Shaping a nanobody against a bacterial toxin

The target is a bacterial toxin, or possibly one domain of it: MKPFNWNHIKNQQLIEDRQISFEDILFFIQKGRLLDDIEHPNKTKYLNQRVFVVEVDEYAYLVPYIESDNEIFLKTVIPSRKATKQYLGGKS

The starting binder is a nanobody: QVQLQESGGGLVQPGGSLRLSCAASGDVSSILIMGWYRQSPGKQRELVATILNNGATNHVYSVKGRFTISRENAKNAWYLQMNSLKPEDTGVYYCHAQLRYGRESWGQGTQVTVSS

Here is the predicted structure of the unmutated complex.
Amino acid sequence: MKPFNWNHIKNQQLIEDRQISFEDILFFIQKGRLLDDIEHPNKTKYLNQRVFVVEVDEYAYLVPYIESDNEIFLKTVIPSRKATKQYLGGKS
Amino acid sequence: QVQLQESGGGLVQPGGSLRLSCAASGDVSSILIMGWYRQSPGKQRELVATILNNGATNHVYSVKGRFTISRENAKNAWYLQMNSLKPEDTGVYYCHAQLRYGRESWGQGTQVTVSS
Repeated sequence: MKPFNWNHIKNQQLIEDRQISFEDILFFIQKGRLLDDIEHPNKTKYLNQRVFVVEVDEYAYLVPYIESDNEIFLKTVIPSRKATKQYLGGKS
Repeated sequence: QVQLQESGGGLVQPGGSLRLSCAASGDVSSILIMGWYRQSPGKQRELVATILNNGATNHVYSVKGRFTISRENAKNAWYLQMNSLKPEDTGVYYCHAQLRYGRESWGQGTQVTVSS
């Protein structure tokens, strides 16, 4: 069983800059807002990285992460207009 | 579409154990998160535990250390091992799948009764 983890300084920067935390991301995943889990598009540069696509307040966020044997390490949280259109644009 | 079927519920004494099973069929490749929920008499349905495709698990405080969610990929099956059962664990347990694009599927539920 793998815990989630992250850099706590990065988390504080996300809170200050984008008003969203890694704790928020986990909360929304738990509430059924995980829209997809995909491979990182740049596999050469970001080996073993995957991306969660998470809905927060009707907007899609990309959450790159690294999976190891011991943990799921969240890298950052990136708002994405493209993912919003792709995953939420046909909603309603 | 994904269909979910629970099994393994029943009557058990306090301190006993049960293992619930959830079998999935249909478009199982679209499943992102499997979970167990329960509905106790007079209460709303509540989360018990979840497991993601990458193996990450979450258990609510009231069951941590007593219940363990797991999966068997070869059978498209998920389990809830329930140990040290208490009367407050009594309820209907539902298997739940969160699917790609925000879709979801629910099982019909299995009764767990913890009583002398």

The site spans the target's N-terminal residues, a helix containing I29 and Q30, the following stretch from G32 to D37, and neighbors such as F52, I72 and Y87. The nanobody initially meets it with all three binding loops, CDR1, CDR2 and CDR3. Residues are numbered sequentially along each chain, without an antibody numbering scheme. Every structure and binding outcome here is a computed prediction, with no measurement behind it.

Is the I33Y variant predicted to bind more tightly than the starting design? No, far less tightly. In CDR1, I33 rests against target L34, but with tyrosine there the nanobody has no reliable pose. The large ring may simply not fit.

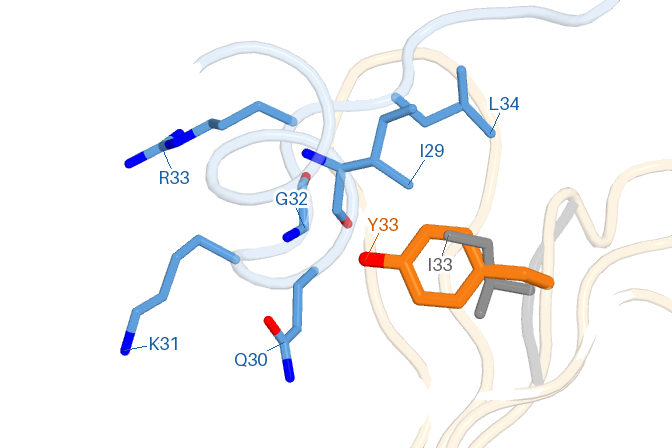
I33Y laid onto the earlier pose beside target I29 to L34, with the old side chain gray, the new one orange and target residues blue. Each close-up shows one of several predicted models, with close polar atoms joined by dashes; the text goes by what most predictions agree on, which may be fewer bonds.

Is the variant with L32I and H59Y predicted to be the better binder? No, much worse. L32 in CDR1 lies along target L34, L35 and D36, while H59 in CDR2 makes no lasting contact. The pose becomes uncertain. Isoleucine branches closer to the backbone and may fit differently, but either substitution could be responsible.

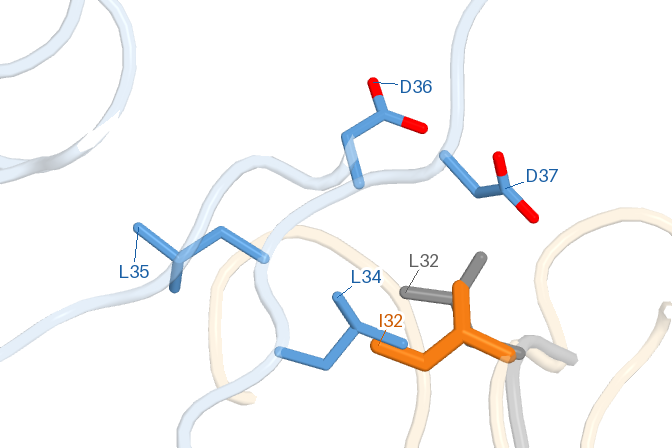
L32I laid onto the earlier pose near target L34 to D37.

Is the R100L variant worth synthesizing for tighter binding? No, it is expected to bind far worse. R100 in CDR3 forms a salt bridge with target D36. Leucine cannot pair with that negative charge, which probably explains why no dependable pose emerges.

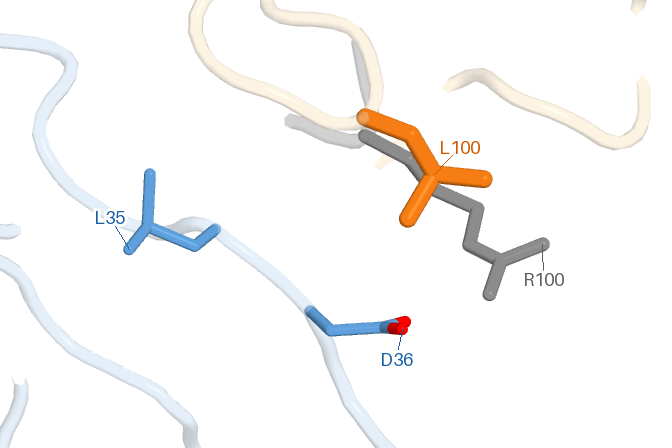
R100L laid onto the earlier pose near target L35 and D36.

Is the N58F variant predicted to bind more tightly than the starting design? Yes, more tightly. N58 in CDR2 only grazes target Q30, whereas phenylalanine settles against it. The broader nonpolar surface seems to outweigh a lost hydrogen bond between binder Q98 and the backbone of target G32. N58F is carried forward.

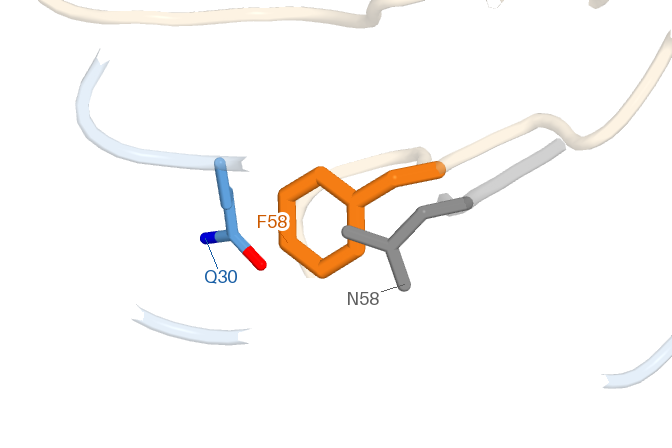
N58F beside target Q30.

Is the L32N variant predicted to improve on the best design so far? No, it is far worse. Asparagine is near leucine in size but polar, and it leaves the pose unresolved. The contact with target L34, L35 and D36 likely depends on a nonpolar side chain.

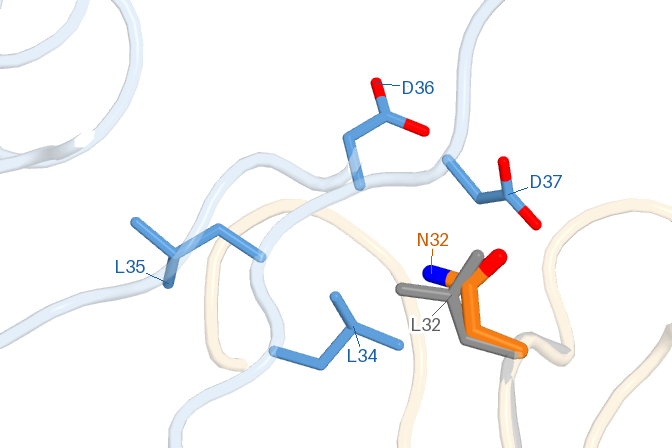
L32N laid onto the earlier pose near target L34 to D37.

Is the variant with M34I and Q98N worth making? Yes, it is predicted to bind better. Binder position 34 in CDR1 has no steady target contact either way, and the shorter amide at 98 in CDR3 still touches target G32. These contacts do not explain the gain, and neither substitution can take sole credit. Both are kept.

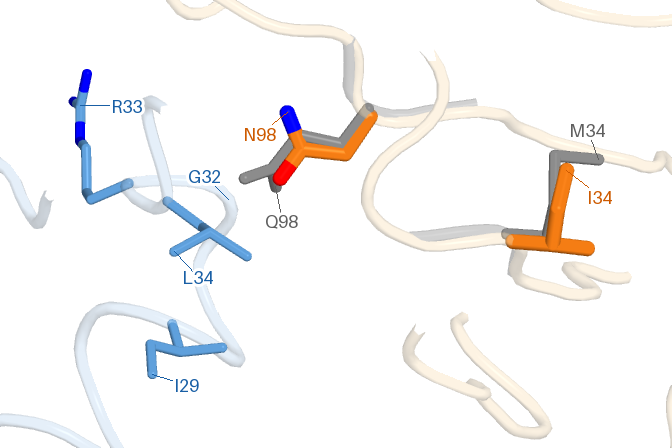
Q98N and M34I with target I29, G32, R33 and L34.

Is the L32F variant expected to bind more tightly than the best design so far? No, far less tightly. Phenylalanine is nonpolar like leucine, yet no convincing pose remains. The surface along target L34 to D36 appears to need a particular shape as well as hydrophobicity.

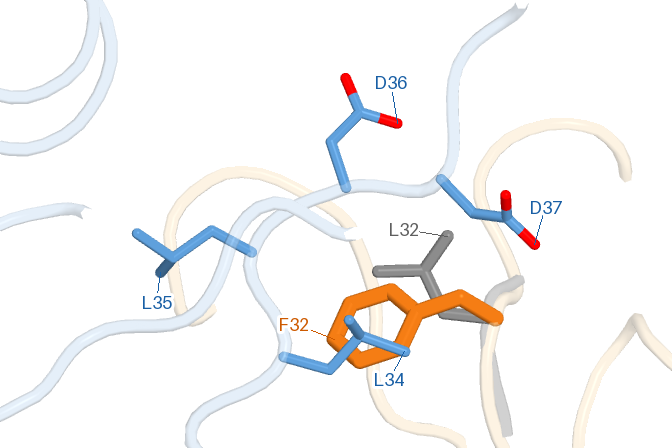
L32F laid onto the earlier pose near target L34 to D37.

Is the G55Q variant predicted to be the better binder? No, it is comparable. G55 in CDR2 skims target M1 and K2, and glutamine only brushes K2, so it seems to find little to hold. Contact with target Q30 passes from binder F58 to framework residue L47. The glycine stays.

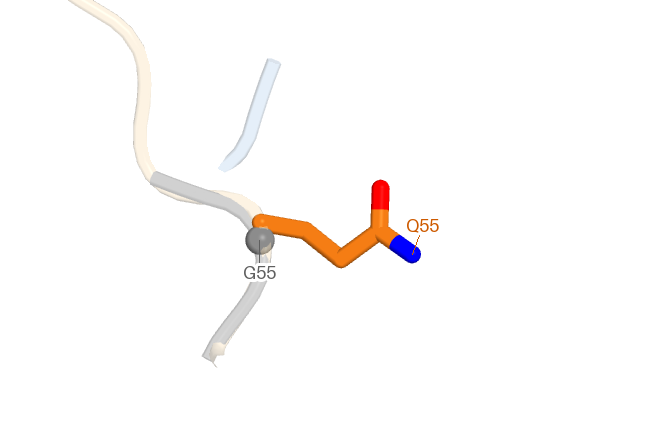
G55Q, with no target residue close enough to be drawn.

Is the N54D variant worth synthesizing? No, its predicted binding is much worse. N54 in CDR2 touches target I72, and aspartate leaves no trustworthy pose. The two side chains are similar in shape, so the likely problem is a negative charge beside nonpolar I72 and near acidic target E67.

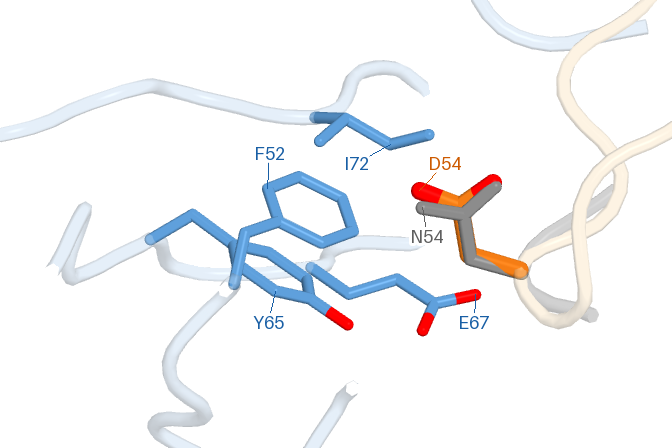
N54D laid onto the earlier pose near target F52, Y65, E67 and I72.

Is the N98I variant predicted to bind more tightly than the best design so far? No, about as tightly. Isoleucine lies against target G32 as asparagine does, suggesting that a compact side chain serves here whether polar or not. N98 is retained.

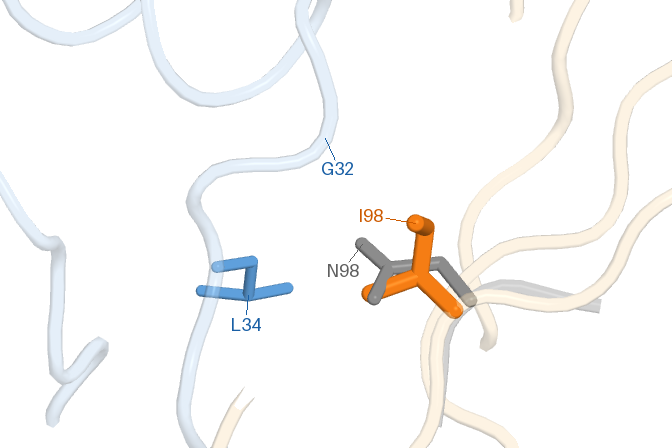
N98I beside target G32 and L34.

Is the I33A variant predicted to be the better binder? Yes, it comes out better. Alanine gives up isoleucine's contacts with target I29 and L34. In exchange, binder L47 and CDR2 residue T50 meet target Q30, with T50 also hydrogen bonding to its backbone. Removing bulk may let the nanobody settle closer to the helix, which fits the poor result with tyrosine. I33A joins the best design so far.

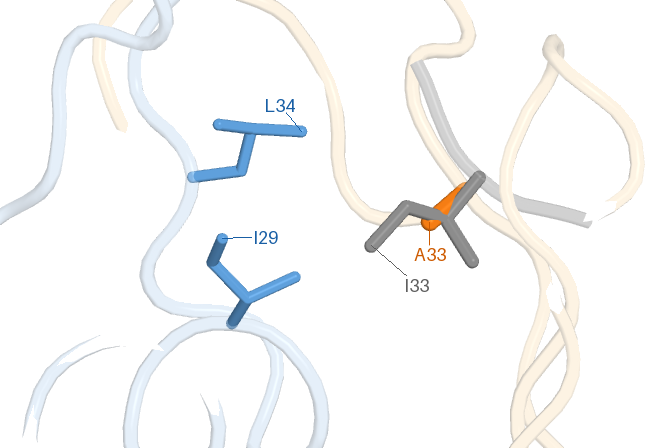
I33A near target I29 and L34.

Is the variant with F58G and Y101P worth making? No, it is expected to bind far worse. By now F58 contacts target F4, L26 and Q30, while Y101 in CDR3 leans on target Y87 and forms a backbone-to-backbone hydrogen bond with target L35. Glycine removes one ring, and proline removes the other along with the backbone NH. Either could account for the loss of a reliable pose.

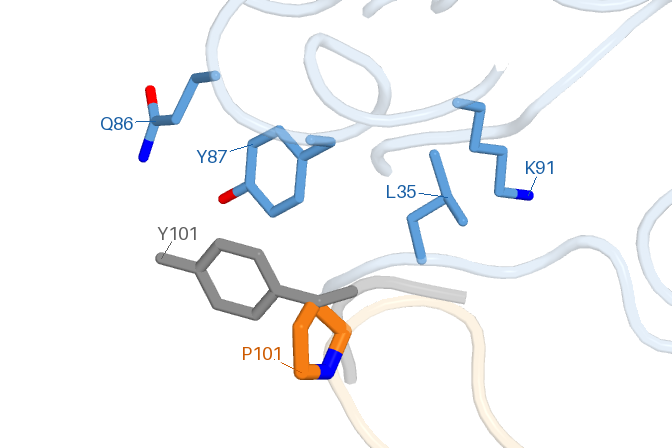
Y101P with target L35, Q86, Y87 and K91.

Is the variant with L32I and R100K predicted to bind more tightly than the best design so far? No, far less tightly. Isoleucine still reaches target L34 to D36, and lysine keeps the salt bridge to D36. However, binder T50 loses its hold on target Q30, and binder N98 no longer rests against target L34. Small shape changes may disturb the wider fit, though the two substitutions cannot be separated.

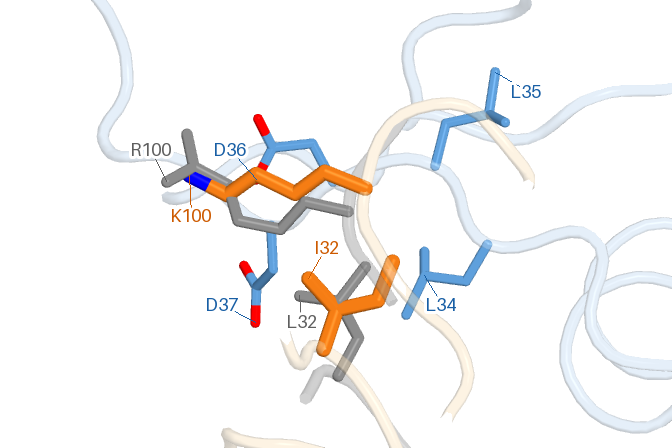
L32I and R100K beside target L34 to D37.

Is the N54H variant predicted to be the better binder? No, it is worse. N54 now only grazes target F52, E67 and I72, whereas histidine presses against them and hydrogen bonds to target D37 and Y65. Further contacts appear elsewhere, but binder L32 leaves target L35, binder T50 loses side-chain packing with target Q30, and binder L52 leaves target F52. The local gains seem to cost more valuable packing, so N54 stays.

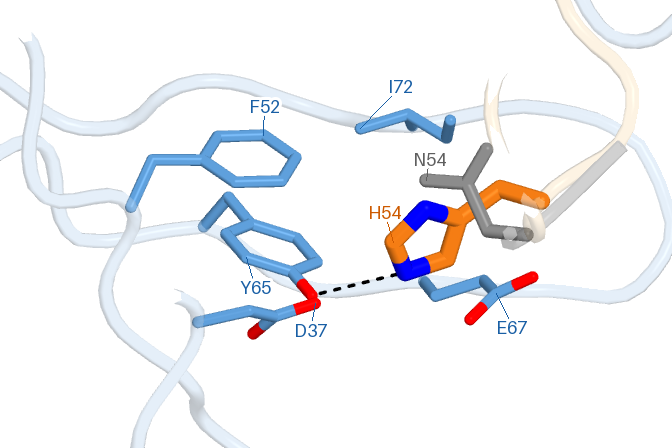
N54H among target D37, F52, Y65, E67 and I72.

Is the variant with L32M and Y101A worth synthesizing? No, its predicted binding is far worse. Methionine keeps leucine's partners and extends to target D37. Alanine loses the contact with target Y87, and its backbone bonds to target D36 instead of L35. The pose shifts, rearranging contacts in CDR2 and the framework. Both substitutions may contribute.

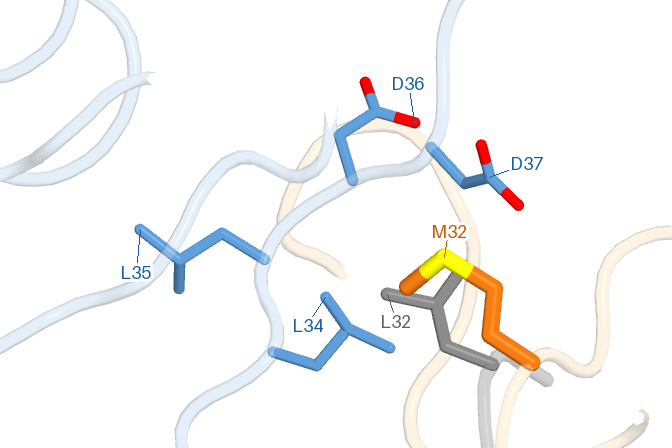
L32M beside target L34 to D37.

Is the L52F variant predicted to bind more tightly than the best design so far? No, less tightly. Binder L52 in CDR2 sits against target I29 and F52. The ring keeps I29 but trades target F52 for F4 and L34. Despite new contacts with target I72 and M1, binder L47 and T50 both lose target Q30, suggesting that the extra bulk holds them off the helix.

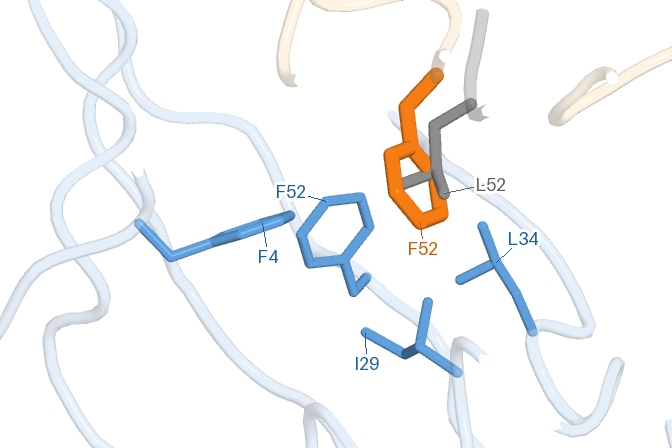
Binder L52F among target F4, I29, L34 and F52.

The best design overall carries I33A, M34I, N58F and Q98N. It is predicted to bind far better than the start, with a confidently modelled interface. Its sequence is: QVQLQESGGGLVQPGGSLRLSCAASGDVSSILAIGWYRQSPGKQRELVATILNNGATFHVYSVKGRFTISRENAKNAWYLQMNSLKPEDTGVYYCHANLRYGRESWGQGTQVTVSS

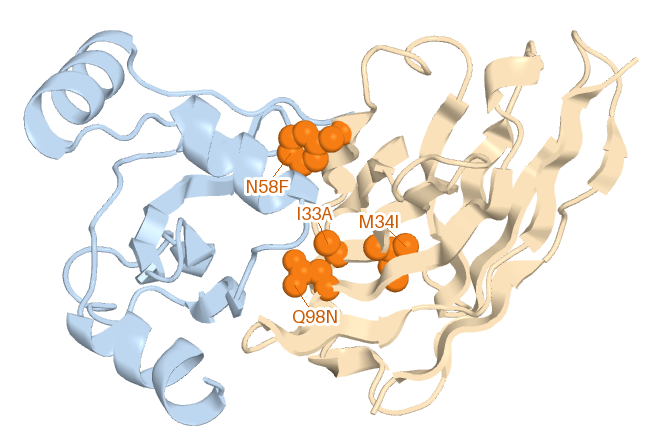
The final complex, with the target pale blue, the binder pale orange and side chains that differ from the start as orange spheres.

Against this target, the predictions favor a close fit along the L34 to D36 stretch. On the binder, that means leucine at 32, arginine at 100 to pair with target D36, and Y101 bonding to the backbone of target L35 while touching target Y87, although Y101 is never changed alone. Position 98 accepts asparagine or isoleucine, and in the final model N98 hydrogen bonds to the backbone of target G32 and L34.

At the target's helix, the predictions favor an aromatic ring at binder 58 against target F4, L26 and Q30, leucine at 52, and a small residue at 33, which appears to let binder L47 and T50 reach target Q30. They argue against large rings at binder 32, 33 and 52, a polar side chain at 32, losing the positive charge at 100, and aspartate or histidine at 54. Extra contacts at one position are no gain if they loosen the fit elsewhere.